# Side-chain edits in a minibinder against Herpetosiphon MsrA

The target is peptide methionine sulfoxide reductase MsrA from Herpetosiphon, an enzyme that repairs oxidized methionine. The modelled site spans a helix near its N-terminus, its C-terminal helical region and neighbouring loops.

Target sequence: MIERIIVGAGCFWGVEAAFGALAGIVQTQAGYAGGWTEQPSYEDVCAGSTGHAEVVELHVDLTIISLNELLGYFWAMLEPPADPDPQYRAMIICSNAAQLELALASKLAQPQLVDYSVEIKLDLPFYPAEEYHQQCYRKWRDRFERRAKVV

Starting binder, 92 residues: SIMIFLLEILLRRLEAILKKYKDPSLQKMIKTVIRLLKKLIKMMKDKENSKEKDKKKKRKIAKEIQDFMKETFEKAMELMNALQAYEEEQAQ

Predicted complex (target, then binder):
Amino acid sequence: MIERIIVGAGCFWGVEAAFGALAGIVQTQAGYAGGWTEQPSYEDVCAGSTGHAEVVELHVDLTIISLNELLGYFWAMLEPPADPDPQYRAMIICSNAAQLELALASKLAQPQLVDYSVEIKLDLPFYPAEEYHQQCYRKWRDRFERRAKVV
Amino acid sequence: SIMIFLLEILLRRLEAILKKYKDPSLQKMIKTVIRLLKKLIKMMKDKENSKEKDKKKKRKIAKEIQDFMKETFEKAMELMNALQAYEEEQAQ
Repeated sequence: MIERIIVGAGCFWGVEAAFGALAGIVQTQAGYAGGWTEQPSYEDVCAGSTGHAEVVELHVDLTIISLNELLGYFWAMLEPPADPDPQYRAMIICSNAAQLELALASKLAQPQLVDYSVEIKLDLPFYPAEEYHQQCYRKWRDRFERRAKVV
Repeated sequence: SIMIFLLEILLRRLEAILKKYKDPSLQKMIKTVIRLLKKLIKMMKDKENSKEKDKKKKRKIAKEIQDFMKETFEKAMELMNALQAYEEEQAQ
């Protein structure tokens, strides 16, 4: 059973690397969400004129990792208290009501987050980032490993 | 943290690459990325061990790490392109 959930916790290169390393994450896609423009470019988001945050769409195999476990990794990644630029703000965008209820309950179970703002929304539009931004850590690691000729 | 672990893997790979490639321009680029990775890892470890309670200071540290991570990844991508170009030139 594969479910989709979108998370933002700062630079999407780092977020994609961290979540992509977890067992049960079968696909990742970096992108933009939470703003008011359509199909923003990376440059537009960096300029601050779009309202979008950097996010990563996760496709999760629920037979391997539960949503509650996944959210545990998300909370641990956040820097409480954090008030980052809008581009780097914390978000969870849920694909259904069950995910939304679970995310809200999971946040309430985090006493370290009482003063920390996390946007938890349902079904916001997701705009994929340019191919240059996708799976950067994995492409990087694989290319360096090949060149290092590790014995 | 998982991110620190992943960055340490990259660092070890780059240290091996540094021993392999002797071209002075590549050596400079490899050393630059190694330095950036070491600093980024240190910043992240210091943050994880910090007992700082001031919200403004925490926010500034978090932003510095995010900005520095972006710079580090950009420099790593530039190095990858340079290594590929160098290897293609040598194969001719």

All structures here are predicted and all binding outcomes are inferred from them; nothing is measured. Each mutant is made from and compared with the template, meaning the best design so far. Edits always refer to the binder.

## 1. p.Ala16Ser + p.Ile17Phe

In binder helix 1, Ala16 rests on target Ala148, and Ile17 on target Phe144, Arg147 and Ala148. Predicted binding is reduced. Phe17 keeps the same partners, but Ser16 has no stable contact and binder Leu79 leaves target Phe144. The bulky ring may crowd this patch, although the two edits cannot be separated.

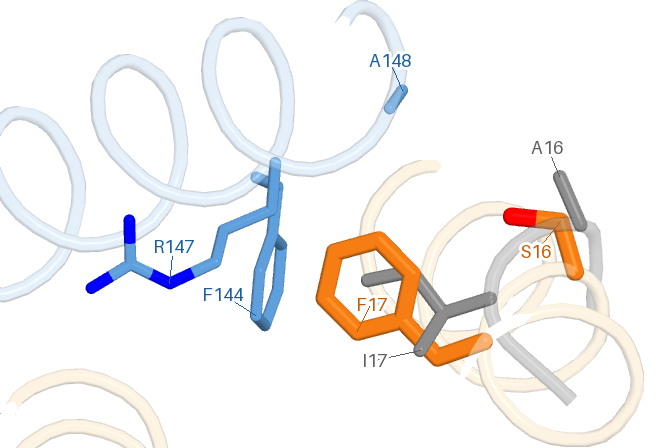
Edits p.Ala16Ser + p.Ile17Phe beside target Phe144, Arg147 and Ala148, with old side chains gray, new ones orange and target residues blue. Each close-up shows one of several predicted models, with close polar atoms joined by dashes; the text goes by what most predictions agree on, which may be fewer bonds.

## 2. p.Lys20Glu

Binder Lys20, in helix 1, hydrogen-bonds to the backbone of target Arg147. Predicted binding is essentially unchanged, and the template stays. Glu20 forms a salt bridge with target Arg146 instead, so one polar contact may compensate for the other.

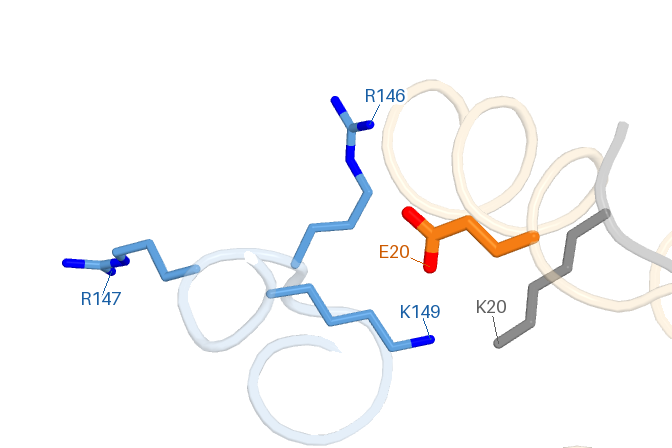
Edit p.Lys20Glu with target Arg146, Arg147 and Lys149.

## 3. p.Met80Asp

Met80, in binder helix 3, lies against target Trp140 and Phe144. Predicted affinity is higher, and this mutant becomes the template. Asp80 still touches both rings and adds salt bridges to target Arg143 and Arg147. Its carboxylate probably helps by pairing with positive charges that methionine cannot balance.

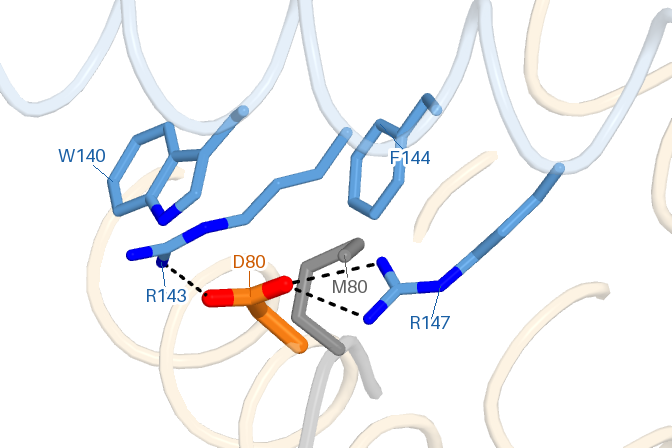
Edit p.Met80Asp with target Trp140, Arg143, Phe144 and Arg147.

## 4. p.Leu14Ile

Binder Leu14, in helix 1, contacts target Phe144. By the model, the mutant is more likely to bind, so the edit is carried forward. Ile14 meets the same ring, which regains binder Leu79 and loses binder Asp80. Branching nearer the backbone may let these side chains fit better around it.

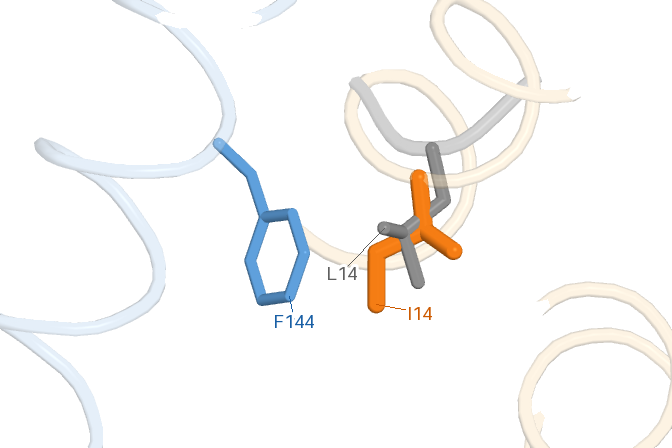
Edit p.Leu14Ile beside target Phe144.

## 5. p.Phe73Val

From helix 3, binder Phe73 reaches target Trp13, Gly14 and Trp140. The edit lowers predicted affinity. Val73 retains both tryptophans but loses Gly14, suggesting that it is too small to fill the space between the target's helices.

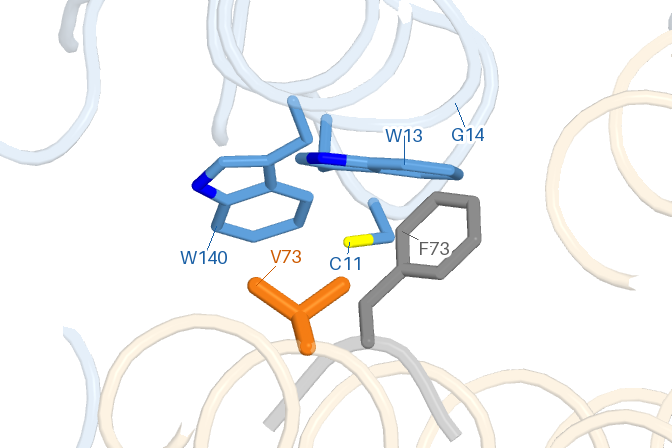
Edit p.Phe73Val with target Cys11, Trp13, Gly14 and Trp140.

## 6. p.Leu6Phe + p.Ile9Val

In helix 1, binder Leu6 sits against target Ala17, Ala21 and Tyr137, with a backbone hydrogen bond to the tyrosine. Binder Ile9 only grazes target Tyr137 and Arg141. Predicted binding is greatly reduced, and the binder cannot be placed reliably. Phenylalanine may be too large for the leucine's niche, but neither edit is tested alone.

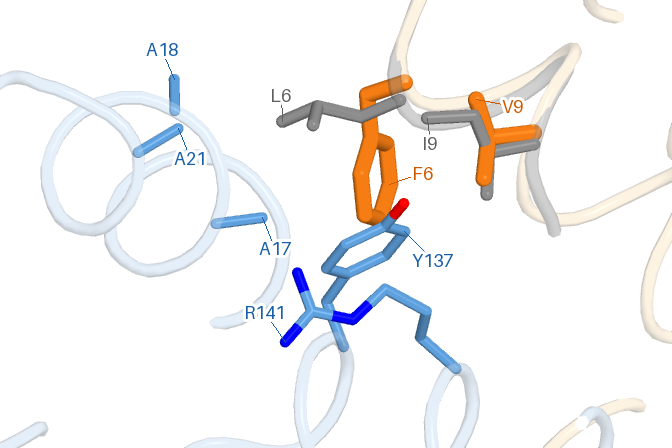
Edits p.Leu6Phe + p.Ile9Val, overlaid on the template's pose, with target Ala17, Ala21, Tyr137 and Arg141.

## 7. p.Met3Ser

Binder Met3, early in helix 1, covers target Gly14. The model makes this mutant less likely to bind. Ser3 touches target Cys11 and hydrogen-bonds to the Gly14 backbone, but the binder shifts and its Leu6 loses contact with target Ala17 and the bond to target Tyr137. The new polar contact apparently does not repay these losses.

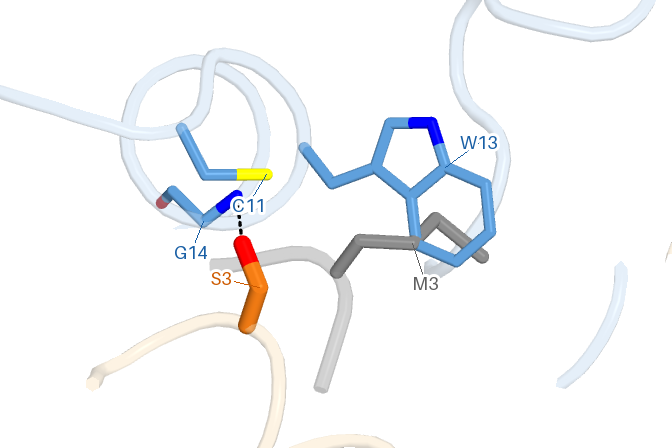
Edit p.Met3Ser with target Cys11, Trp13 and Gly14, the template overlaid on the mutant's pose.

## 8. p.Ile17Ala

Binder Ile17 spans target Phe144, Arg147 and Ala148. With alanine, predicted affinity is much lower. No dependable arrangement of the complex emerges, plausibly because a lone methyl group leaves too much of this patch uncovered.

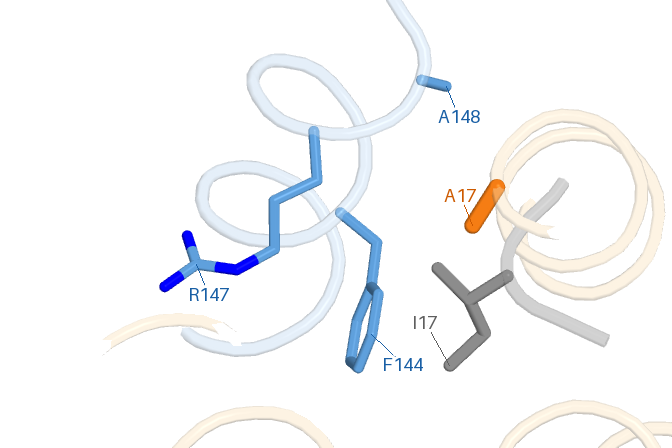
Edit p.Ile17Ala with target Phe144, Arg147 and Ala148.

## 9. p.Ala76Leu

Ala76, in binder helix 3, faces target Trp140 and touches it. Predicted binding is sharply reduced. Leu76 touches the same residue, so the contacts do not explain the result; there may be too little room for the longer side chain.

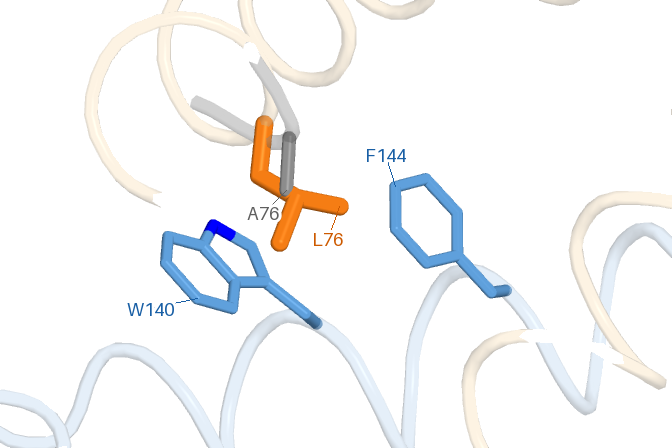
Edit p.Ala76Leu beside target Trp140 and Phe144.

## 10. p.Asp80Gln

Binder Asp80 contacts target Trp140 and pairs with target Arg143 and Arg147. The mutant is far less likely to bind, by the model. Gln80 keeps Trp140 but neither salt bridge, and binder Arg13 and Ile14 lose target Glu145 and Phe144, respectively. This suggests that position 80 needs negative charge rather than polarity alone.

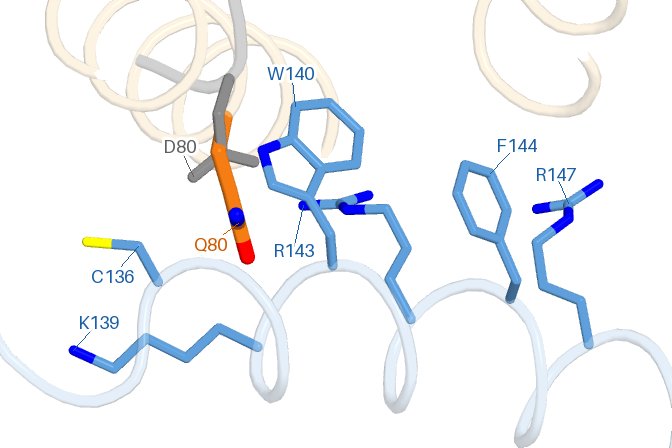
Edit p.Asp80Gln with target residues including Trp140, Arg143, Phe144 and Arg147.

## 11. p.Asn81Lys

Binder Asn81, in helix 3, makes no persistent contact with the target. Predicted affinity is much lower for the mutant. Lys81 makes none either, and the small contact changes elsewhere offer no clear explanation. One possibility is that a positive charge beside binder Asp80 weakens its attraction to the target's arginines.

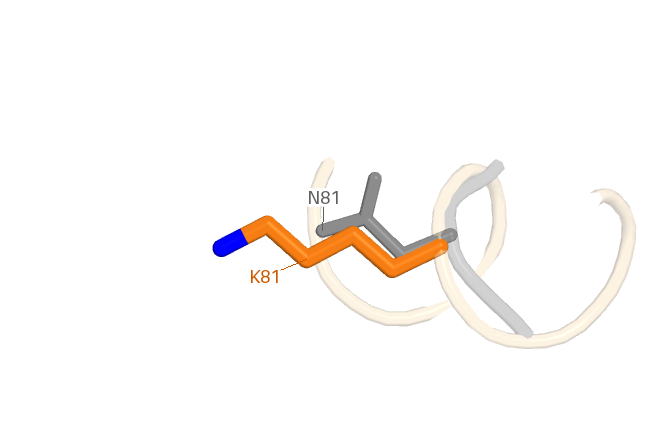
Edit p.Asn81Lys, the template overlaid on the mutant's pose, with no target residue near enough to draw.

## 12. p.Ile14Met

Binder Ile14 leans on target Phe144. Methionine reduces predicted binding. Met14 still reaches the ring, but binder Leu79 loses it, as in the earlier template with Leu14 and Asp80. The more rigid isoleucine may organize this cluster better than either alternative.

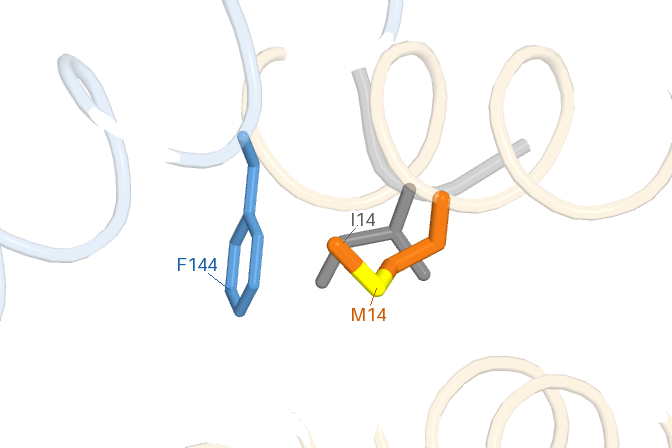
Edit p.Ile14Met beside target Phe144.

## 13. p.Ile17Val + p.Ala76Val

Binder Ile17 contacts target Phe144, Arg147 and Ala148, while binder Ala76 contacts target Trp140. Predicted binding is greatly improved, and both edits enter the template. Val17 keeps Arg147 and Ala148 but releases Phe144, Val76 stays on Trp140, and binder Asp80 gains a backbone hydrogen bond to Arg147. Compact, branched valine may fill each space without crowding, though neither edit can be credited alone.

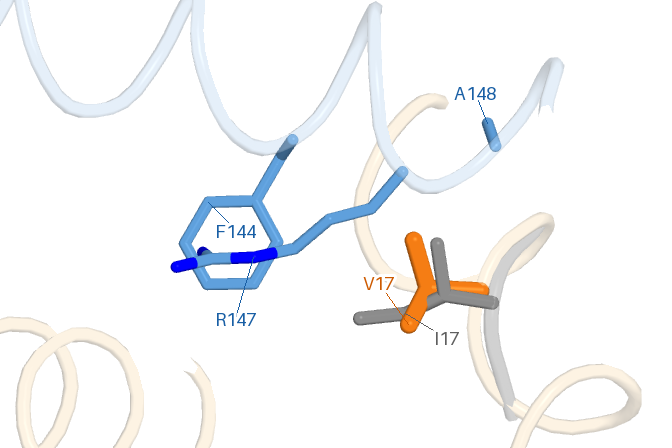
Edit p.Ile17Val with target Phe144, Arg147 and Ala148.

## 14. p.Phe73Asp + p.Met77Leu

In helix 3, binder Phe73 meets target Trp13, Gly14 and Trp140, and binder Met77 meets target Trp13, Tyr132 and Trp140. Together the edits give a far lower predicted affinity. The binder moves: Asp73 touches and hydrogen-bonds to Trp140, Leu77 merely brushes target Arg143, and neither reaches Trp13. Lost hydrophobic cover over the aromatic patch is a likely cause, with each edit's share unknown.

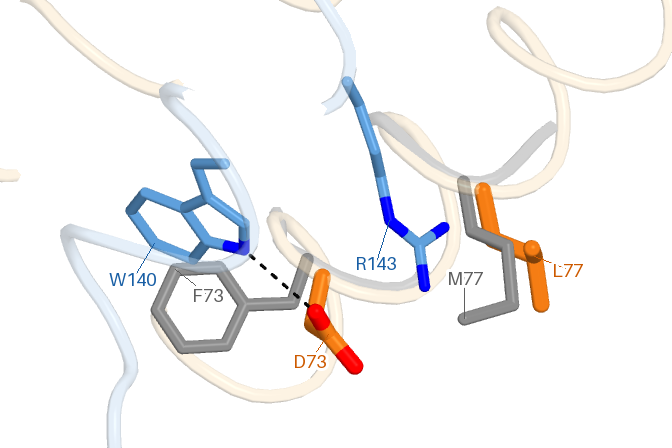
Edits p.Phe73Asp + p.Met77Leu with target Trp140 and Arg143, the template overlaid on the mutant's pose.

## 15. p.Val17Leu

Binder Val17 rests on target Arg147 and Ala148. By the model, leucine makes binding much less likely. Leu17 adds target Phe144, yet binder Lys20 loses target Ala148 and binder Arg59 loses its salt bridge to target Asp115. Shape seems to matter more than reach: valine and isoleucine branch at the β-carbon, whereas leucine, phenylalanine and alanine do not.

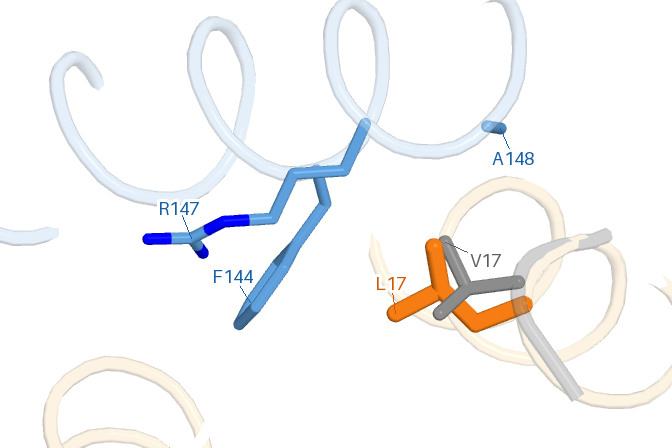
Edit p.Val17Leu with target Phe144, Arg147 and Ala148.

## 16. p.Leu79Met + p.Asp80Tyr

In helix 3, binder Leu79 touches target Phe144. Binder Asp80 touches target Trp140 and Phe144 and forms salt bridges with target Arg143 and Arg147. Predicted binding is severely reduced, with no reliable placement of the binder. Replacing the carboxylate with a large neutral ring is a plausible cause, consistent with p.Asp80Gln, but Met79 may contribute.

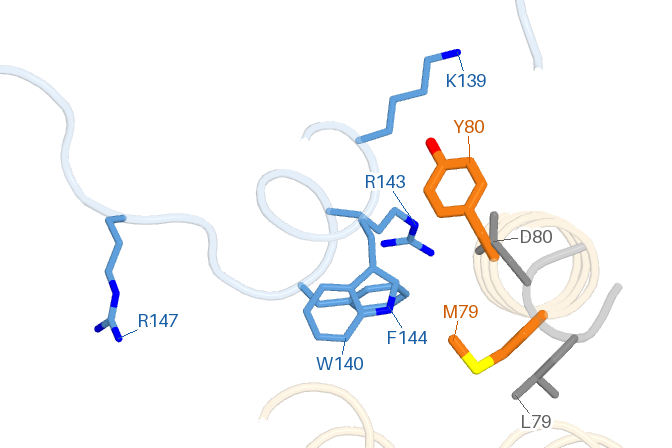
Edits p.Leu79Met + p.Asp80Tyr with target Lys139, Trp140, Arg143, Phe144 and Arg147.

## 17. p.Leu6His

Binder Leu6 nestles among target Ala17, Ala21 and Tyr137. Histidine brings a much lower predicted affinity. His6 keeps Ala21 and Tyr137 and adds a hydrogen bond to the tyrosine, but loses Ala17, while binder Ile2 loses Ala21. This largely nonpolar niche appears to prefer an aliphatic side chain to a flat ring, which also fits the mutant containing Phe6.

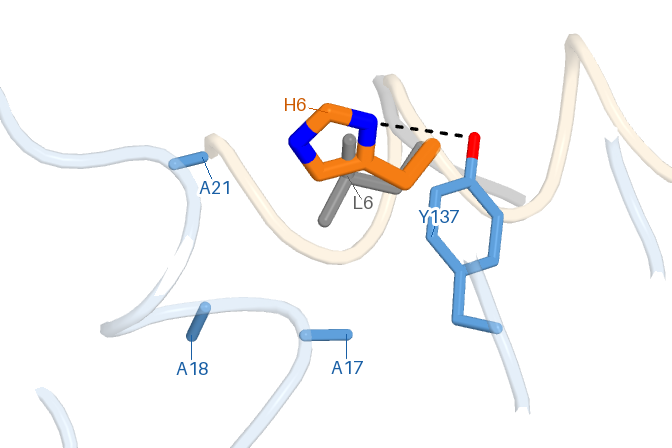
Edit p.Leu6His with target Ala17, Ala18, Ala21 and Tyr137.

## 18. p.Lys63Gly

Binder Lys63, in helix 3, lies along target loop residues Pro81 and Ala82. Predicted binding is about the same, and the edit is not kept. Gly63 only skims Pro81, suggesting that the lysine's contacts contribute little.

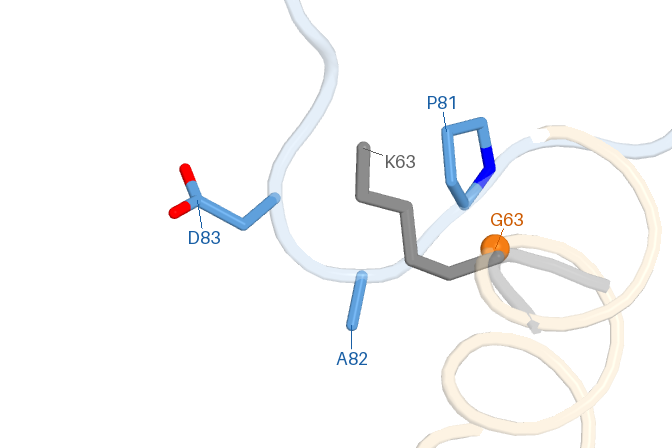
Edit p.Lys63Gly with target Pro81, Ala82 and Asp83.

## The best design and what the predictions favor

Final binder sequence: SIMIFLLEILLRRIEAVLKKYKDPSLQKMIKTVIRLLKKLIKMMKDKENSKEKDKKKKRKIAKEIQDFMKETFEKVMELDNALQAYEEEQAQ

The best design is mutant 13, which carries p.Leu14Ile + p.Ile17Val + p.Ala76Val + p.Met80Asp. Its predicted binding is greatly improved over the start, and its interface is modelled with confidence.

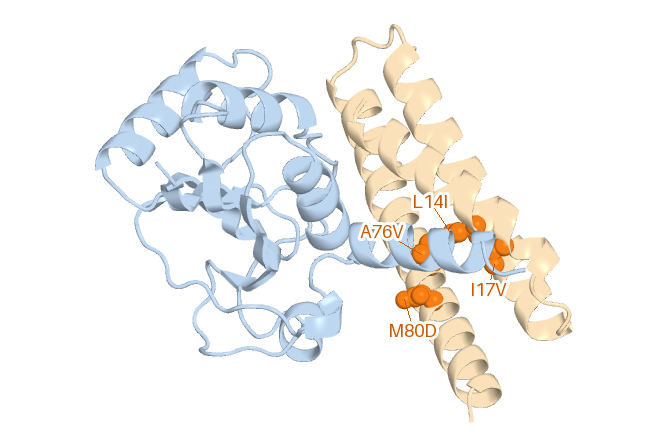
The whole final complex, with the target pale blue, the binder pale orange and side chains that differ from the start as orange spheres.

The predictions favor a binder whose helices 1 and 3 fit closely over the target's nonpolar surface. On helix 1, they favor methionine over serine at position 3, leucine at 6 against target Ala17, Ala21 and Tyr137, and isoleucine at 14 against target Phe144. Position 17 appears to need a β-branched side chain and does best as valine, paired with valine at 76 against target Trp140.

On helix 3, they favor phenylalanine at 73 across target Trp13 and Trp140, alongside methionine at 77, which is not tested alone. Position 80 does best with aspartate, whose charge matches target Arg143 and Arg147. Binder positions 20 and 63 tolerate the edits tried.

The predictions argue against rings at binder position 6, small side chains at 73, leucine at 76, alanine or leucine at 17, a neutral residue at 80 and lysine at 81. They favor a snug hydrophobic fit and an acid beside the target's arginines over extra hydrogen bonds gained at the cost of packing.